Client: A histidine sits in the binding site of my target, an Hpt domain-containing protein from Hyphomicrobiales. What should a minibinder place around it?

The target sequence is: MNDVPEVSTAEVAGEETFQARMTELRRRFVERTRRDADLVRTFTSRLERGEPLAGDLLRDLARTAHGLSGAAGVFGFEAISEAAHRLERRVRRLDGDVGDPRPMLATLEAELEALWARADLV

The starting binder is: SDSEDEIIEAMERIIDYLSDDDDDDDDDDLDSAMEEAKNILKAVKAEGSNGELIEFAERLLRALDRRLERRRR

Consultant: That histidine is the target's His66. The binder meets it with a loop and helix 3, while helices 1 and 3 cover the target's Phe18 and Val74. All structures and binding effects here are model predictions, not experimental findings.

Client: What happens with leucine in place of the binder's Glu12, arginine in place of Asp20 and asparagine in place of Asp21?

Consultant: Computed binding goes down sharply, and the variant has no reliable placement. Glu12 in helix 1 and Asp21 in the loop originally form salt bridges with the target's Arg21 and Arg32, while Asp20 only grazes the target. Adding positive charge near arginines may hurt, but no single mutation can be blamed.

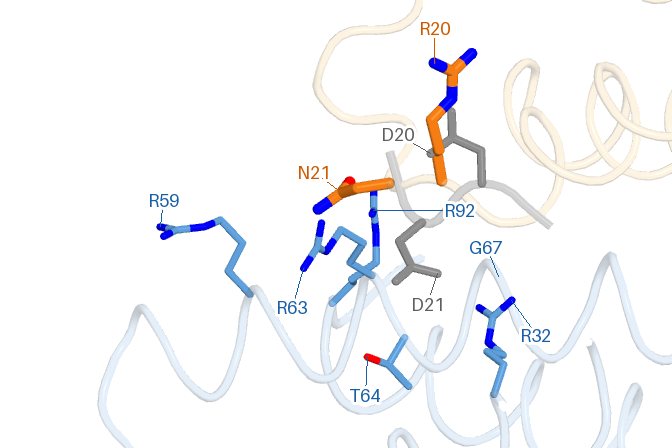
Asparagine in place of Asp21 and arginine in place of Asp20 near the target's Arg32 and Arg63, with old side chains gray, new ones orange and target residues blue. Only one of the repeated predictions is pictured each time, with dashes for its possible hydrogen bonds; a bond that most other predictions lack is treated as absent in the text.

Client: And asparagine in place of the binder's Asp23, histidine in place of Arg59 and glutamate in place of Arg66?

Consultant: Predicted binding is reduced. In the loop, Asn23 gives up a salt bridge to the target's Arg92. In helix 3, Arg59 lies along target residues Gly73 to Gly76 and hydrogen-bonds to the Val74 backbone, which the shorter histidine hardly reaches. Position 66 loses only glancing contacts. The starting binder remains the working design.

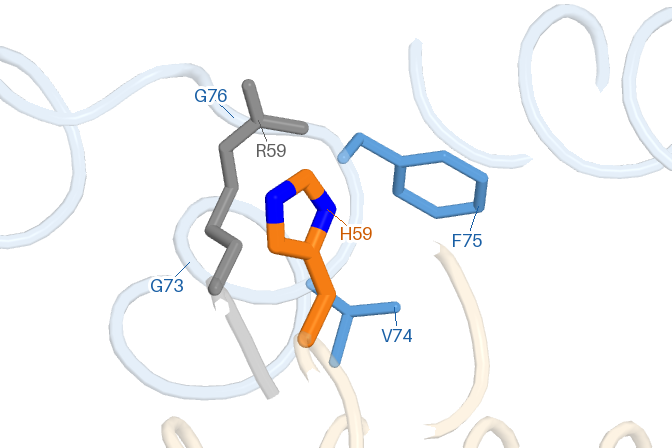
Histidine in place of Arg59, beside the target's Gly73, Val74, Phe75 and Gly76.

Client: What about methionine in place of Leu53, in the binder's helix 3?

Consultant: That is predicted to improve binding, and it enters the working design. Both side chains rest on the target's Phe18, but flexible methionine may fit the ring better. The binder's Asn50 also gains contact with the target's Glu15, although its Arg59 loses the backbone hydrogen bond.

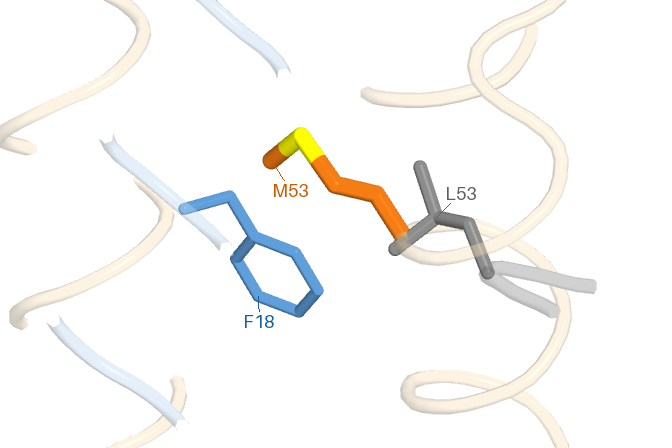
Methionine in place of Leu53, next to the target's Phe18.

Client: Suppose that helix takes lysine in place of Glu52 and phenylalanine in place of Met53.

Consultant: The pair is computed to be unfavorable, so it is dropped. Glu52 hydrogen-bonds to the target's Gln19, which lysine merely brushes. Phe53 still lies against the target's Phe18. Either the lost bond or the stiffer ring could be responsible.

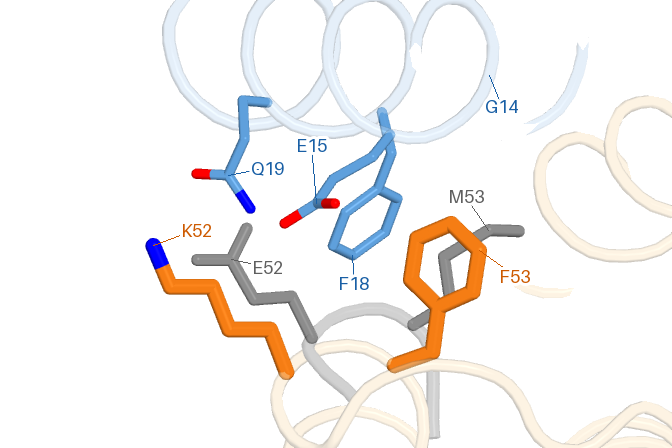
Lysine in place of Glu52 and phenylalanine in place of Met53, near the target's Glu15, Phe18 and Gln19.

Client: How about proline in place of both Glu4 and Asp22 in the binder?

Consultant: They are predicted to impair binding severely, leaving no dependable model of the complex. Glu4 rests on the target's Gly14, and Asp22 skims its Arg63 and His66. With so little contact at stake, the backbone is the likelier problem: proline could disrupt helix 1 or constrain the loop.

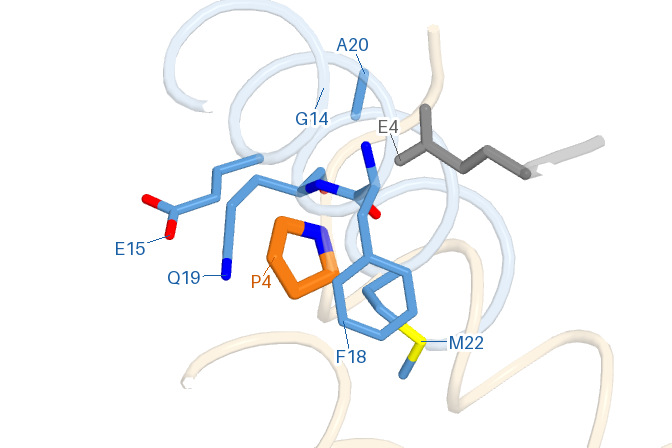
Proline in place of Glu4, overlaid on the earlier pose near the target's Gly14, Glu15 and Phe18.

Client: What does glutamate in place of Asp31 do, in the binder's helix 2?

Consultant: Predicted binding is essentially unchanged, and the working design keeps aspartate. The charge is the same, and neither residue makes lasting contact with the target.

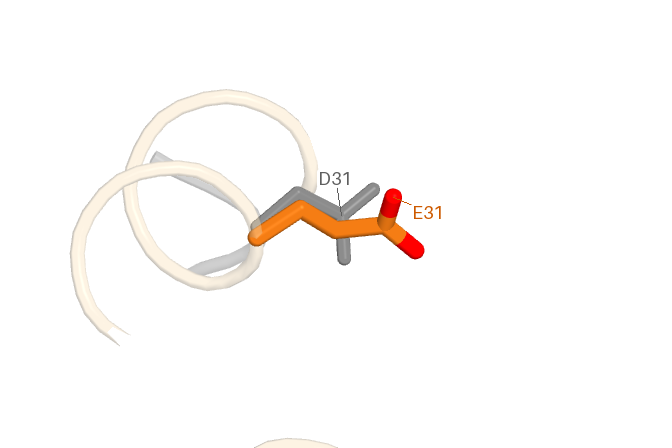
Glutamate in place of Asp31, with no target residue close enough to draw.

Client: Take serine in place of the binder's Leu18, phenylalanine in place of Arg59 and lysine in place of Arg70.

Consultant: Computed binding goes down a long way. Leu18 in helix 1 covers the target's Gly70 and Val74, which small, polar serine leaves behind. Phe59 keeps only the target's Gly76. Lys70 in helix 3 retains none of arginine's links to the target, including hydrogen bonds to Ser69 and Ser81 and a salt bridge to Glu82. The whole binder shifts, and the three effects cannot be separated.

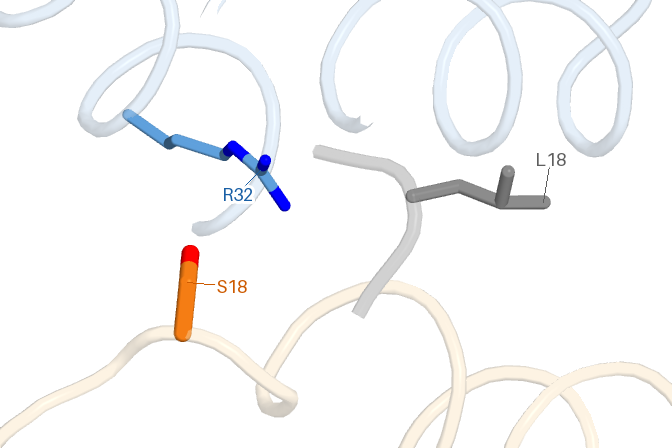
Serine in place of Leu18 near the target's Arg32, with the old binder overlaid on the new pose.

Client: And tyrosine in place of Asp21 in the binder's loop, by itself?

Consultant: This mutation is predicted to impair binding and is not kept. Tyrosine lies against the target's Arg32, Arg63 and Thr64, but forfeits the salt bridge to Arg32. The added bulk apparently makes a poor trade for that charge pair.

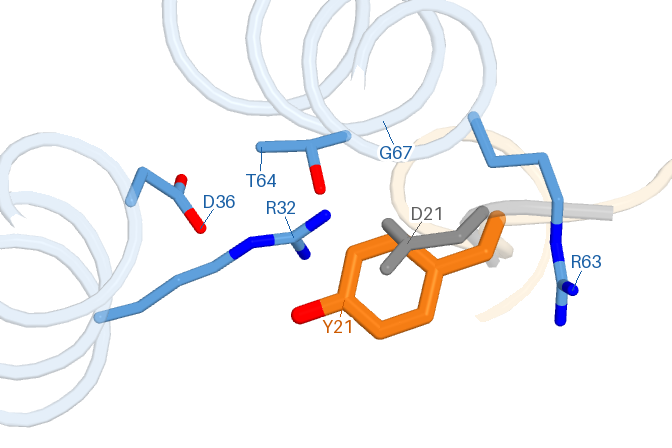
Tyrosine in place of Asp21, near the target's Arg32, Arg63 and Thr64.

Client: What of histidine in place of the binder's Ile15, tryptophan in place of Ser19 and asparagine in place of Arg66?

Consultant: Together they are computed to be unfavorable. In helix 1, His15 spreads from the target's Val74 onto Ala71 and Phe75, and Trp19 reaches its Phe29 and Leu68. However, Ser19's backbone hydrogen bond to the target's Arg32 disappears, as does Arg66's salt bridge to its Glu78. The binder's Leu18 also leaves Val74, so the larger residues may displace useful contacts.

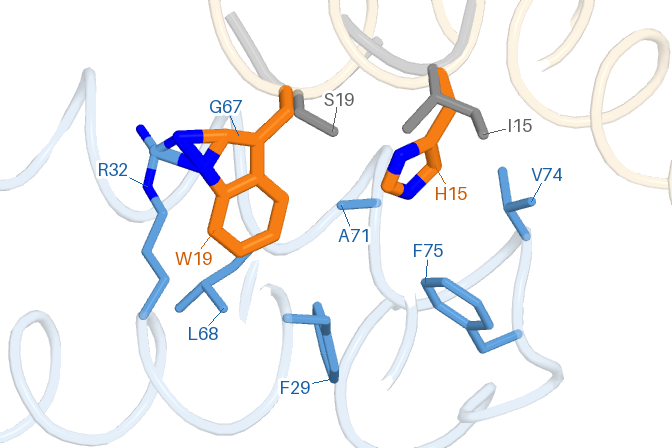
Tryptophan in place of Ser19 and histidine in place of Ile15, near the target's Phe29, Arg32, Ala71 and Val74.

Client: Suppose the binder's loop has glycine in place of Asp21, asparagine in place of Asp22 and isoleucine in place of Asp23.

Consultant: Computed binding goes up, and all three join the working design. Gly21 and Asn22 scarcely meet the target, and the salt bridges to its Arg32 and Arg92 are gone. Ile23, though, nestles against the target's Ala62, Arg63, His66 and Arg92, with a backbone hydrogen bond to Arg92. It also removes a negative charge near the target's Glu88. Glycine may let the loop settle there, but the credit belongs to the set.

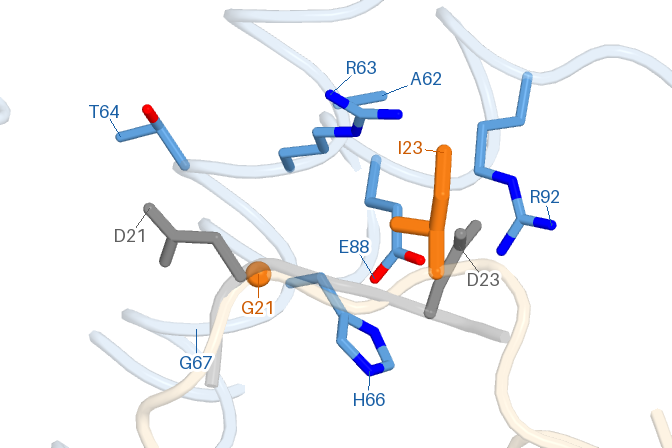
Isoleucine in place of Asp23 and glycine in place of Asp21, near the target's Ala62, Arg63, His66 and Arg92.

Client: What about lysine in place of the binder's Glu12?

Consultant: Predicted binding stays about level, and glutamate is retained. Lysine loses the salt bridge to the target's Arg21 but still leans on its Leu25. That bridge seems dispensable, which suggests its loss alone does not explain the earlier variant containing Leu12.

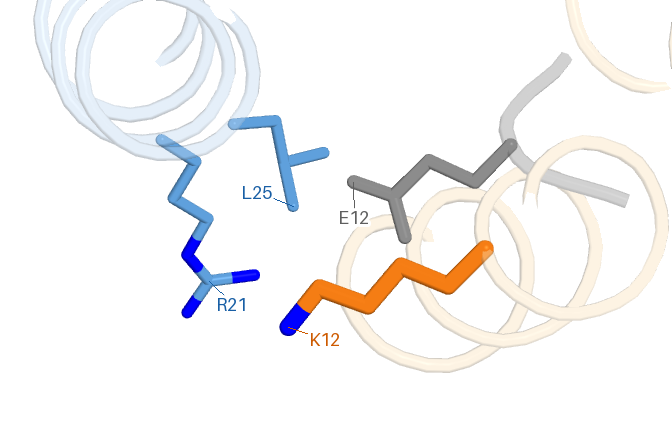
Lysine in place of Glu12, beside the target's Arg21 and Leu25.

Client: And glutamine in place of the binder's Gly21, glutamate in place of Ile23 and tyrosine in place of Ala63?

Consultant: Predicted binding is reduced, so the working design stands. Gln21 reaches the target's Arg63 and Thr64, and Tyr63 in helix 3 meets its Gly73. Glu23, however, keeps only Arg63 among isoleucine's partners. The binder's Leu18 also leaves the target's Val74, and its Arg70 loses hydrogen bonds. Losing the isoleucine is one plausible cause.

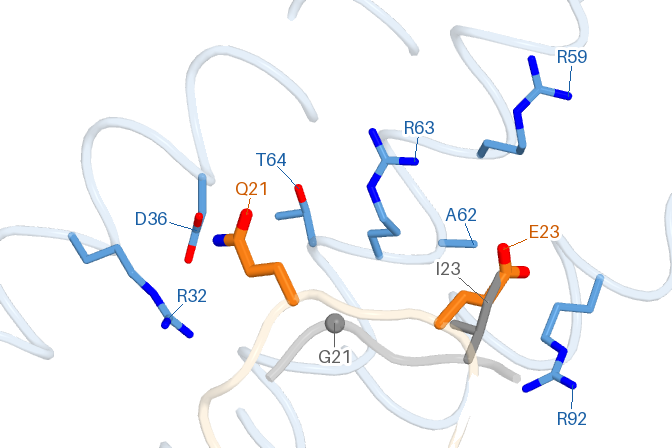
Glutamate in place of Ile23 and glutamine in place of Gly21, near the target's Ala62, Arg63, Thr64 and Arg92.

Client: How does aspartate in place of Phe56 fare, in the binder's helix 3?

Consultant: It is computed to be strongly unfavorable, with no trustworthy pose. Phe56 spans the target's Phe18, Met22 and Val74. Aspartate probably cannot cover that greasy surface, and burying its charge would be costly.

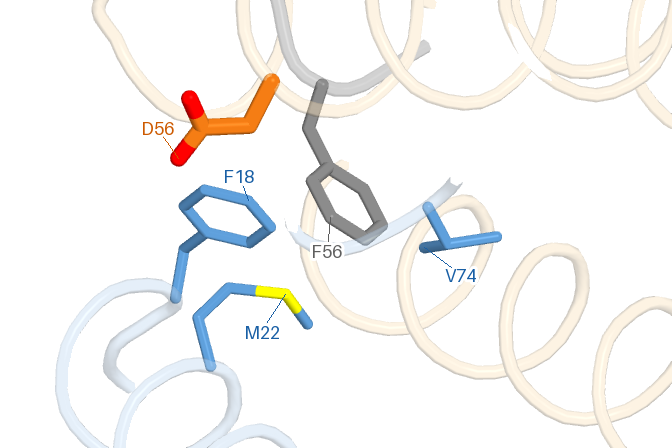
Aspartate in place of Phe56, overlaid on the earlier pose by the target's Phe18, Met22 and Val74.

Client: What about leucine in place of the binder's Gly21?

Consultant: Computed binding goes down steeply. Leucine presses on the target's Arg63, which glycine only skims, while the binder's Leu18 comes off the target's Val74. As with tyrosine, bulk here may disturb how the loop sits.

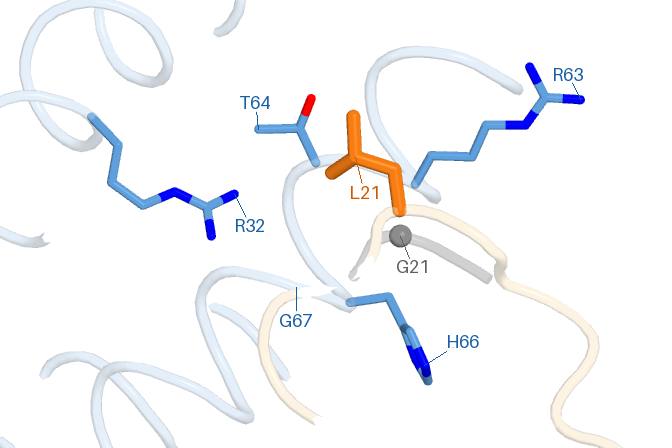
Leucine in place of Gly21, near the target's Arg32, Arg63 and His66.

Client: And alanine in place of the binder's Ser1?

Consultant: It leaves predicted binding much the same, and serine stays. Neither residue at this chain end holds on to the target.

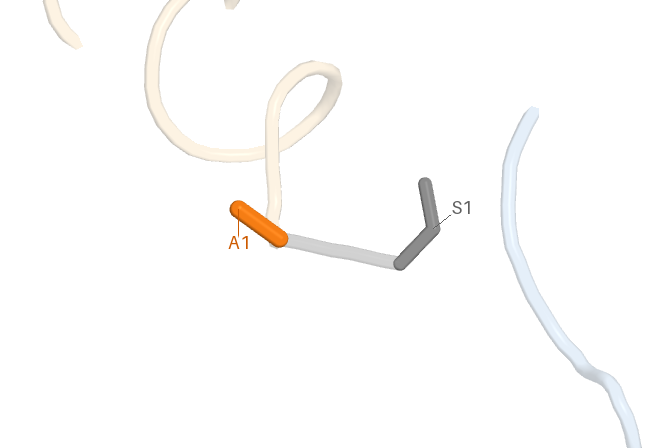
Alanine in place of Ser1, with the old binder overlaid on the new pose and no target residue near enough to draw.

Client: What does arginine in place of the binder's Ala63 do?

Consultant: It is predicted to impair binding greatly, and no convincing pose emerges. Alanine lightly contacts the target's Gly73 and Val74. A long, charged side chain probably fits badly against that nonpolar surface.

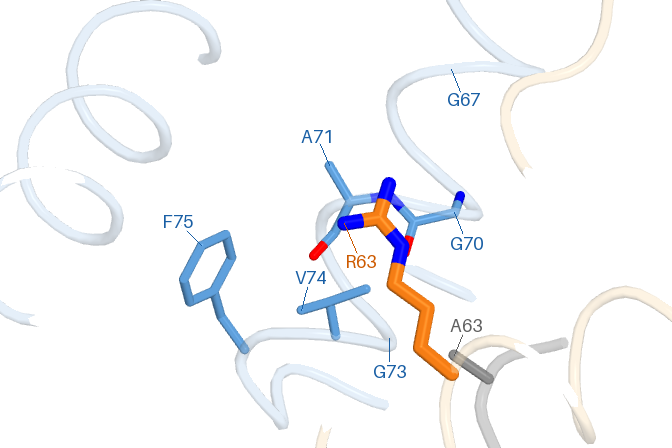
Arginine in place of Ala63, overlaid on the earlier pose near the target's Gly70, Gly73 and Val74.

Client: And leucine in place of the binder's Ala63, with lysine in place of Arg66?

Consultant: Predicted binding is improved, and both enter the working design. Leu63 settles onto the target's Gly73 and Val74, plausibly filling space that alanine leaves open without bringing in a charge. Lys66 pairs with the target's Glu82, whereas arginine pairs with Glu78. The binder's Arg70 gains a hydrogen bond to the target's His85, though its Leu60 leaves Val74. Neither mutation can be credited alone.

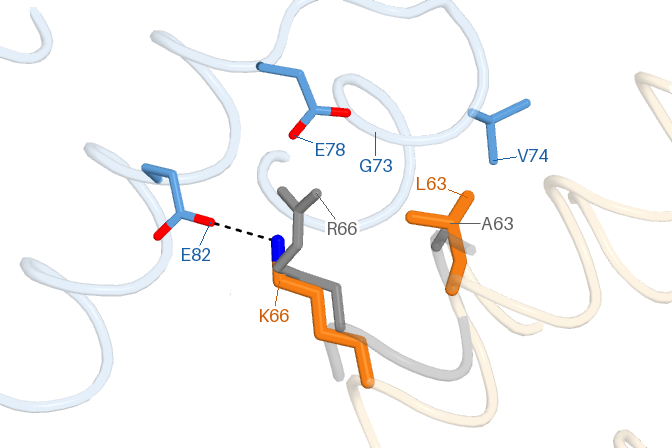
Leucine in place of Ala63 and lysine in place of Arg66, near the target's Gly73, Val74, Glu78 and Glu82.

Client: Which design is best overall?

Consultant: That one, carrying Gly21, Asn22, Ile23, Met53, Leu63 and Lys66. Its predicted binding is greatly improved over the start, and its interface is modelled with confidence.

Its sequence is: SDSEDEIIEAMERIIDYLSDGNIDDDDDDLDSAMEEAKNILKAVKAEGSNGEMIEFAERLLRLLDKRLERRRR

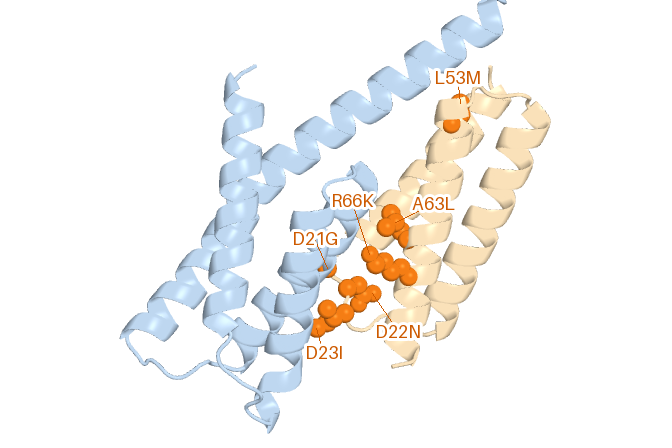
The final complex, with the target pale blue, the binder pale orange and side chains that differ from the start shown as orange spheres.

Client: So what does this target want from a binder?

Consultant: The predictions favor nonpolar cover for the target's Phe18, Met22 and Val74. That comes from the binder's aromatic Phe56 and flexible Met53, supported by Ile8, Ile15, Leu18 and Leu63. Beside the target's His66, they favor a loop with glycine at 21 and hydrophobic isoleucine at 23, though these arrive together.

Around that core, the favored design uses polar side chains. Its Glu52 hydrogen-bonds to the target's Gln19, Arg59 to the Val74 backbone and Arg67 to His66, while its positive Lys66 and Arg70 meet the target's Glu82. Binder positions 1, 12 and 31 tolerate the substitutions tried.

The predictions argue against aspartate at binder position 56, arginine at 63, bulky residues at 21 and the proline pair at 4 and 22. They also caution against changes that pull the binder's Leu18 off the target's Val74.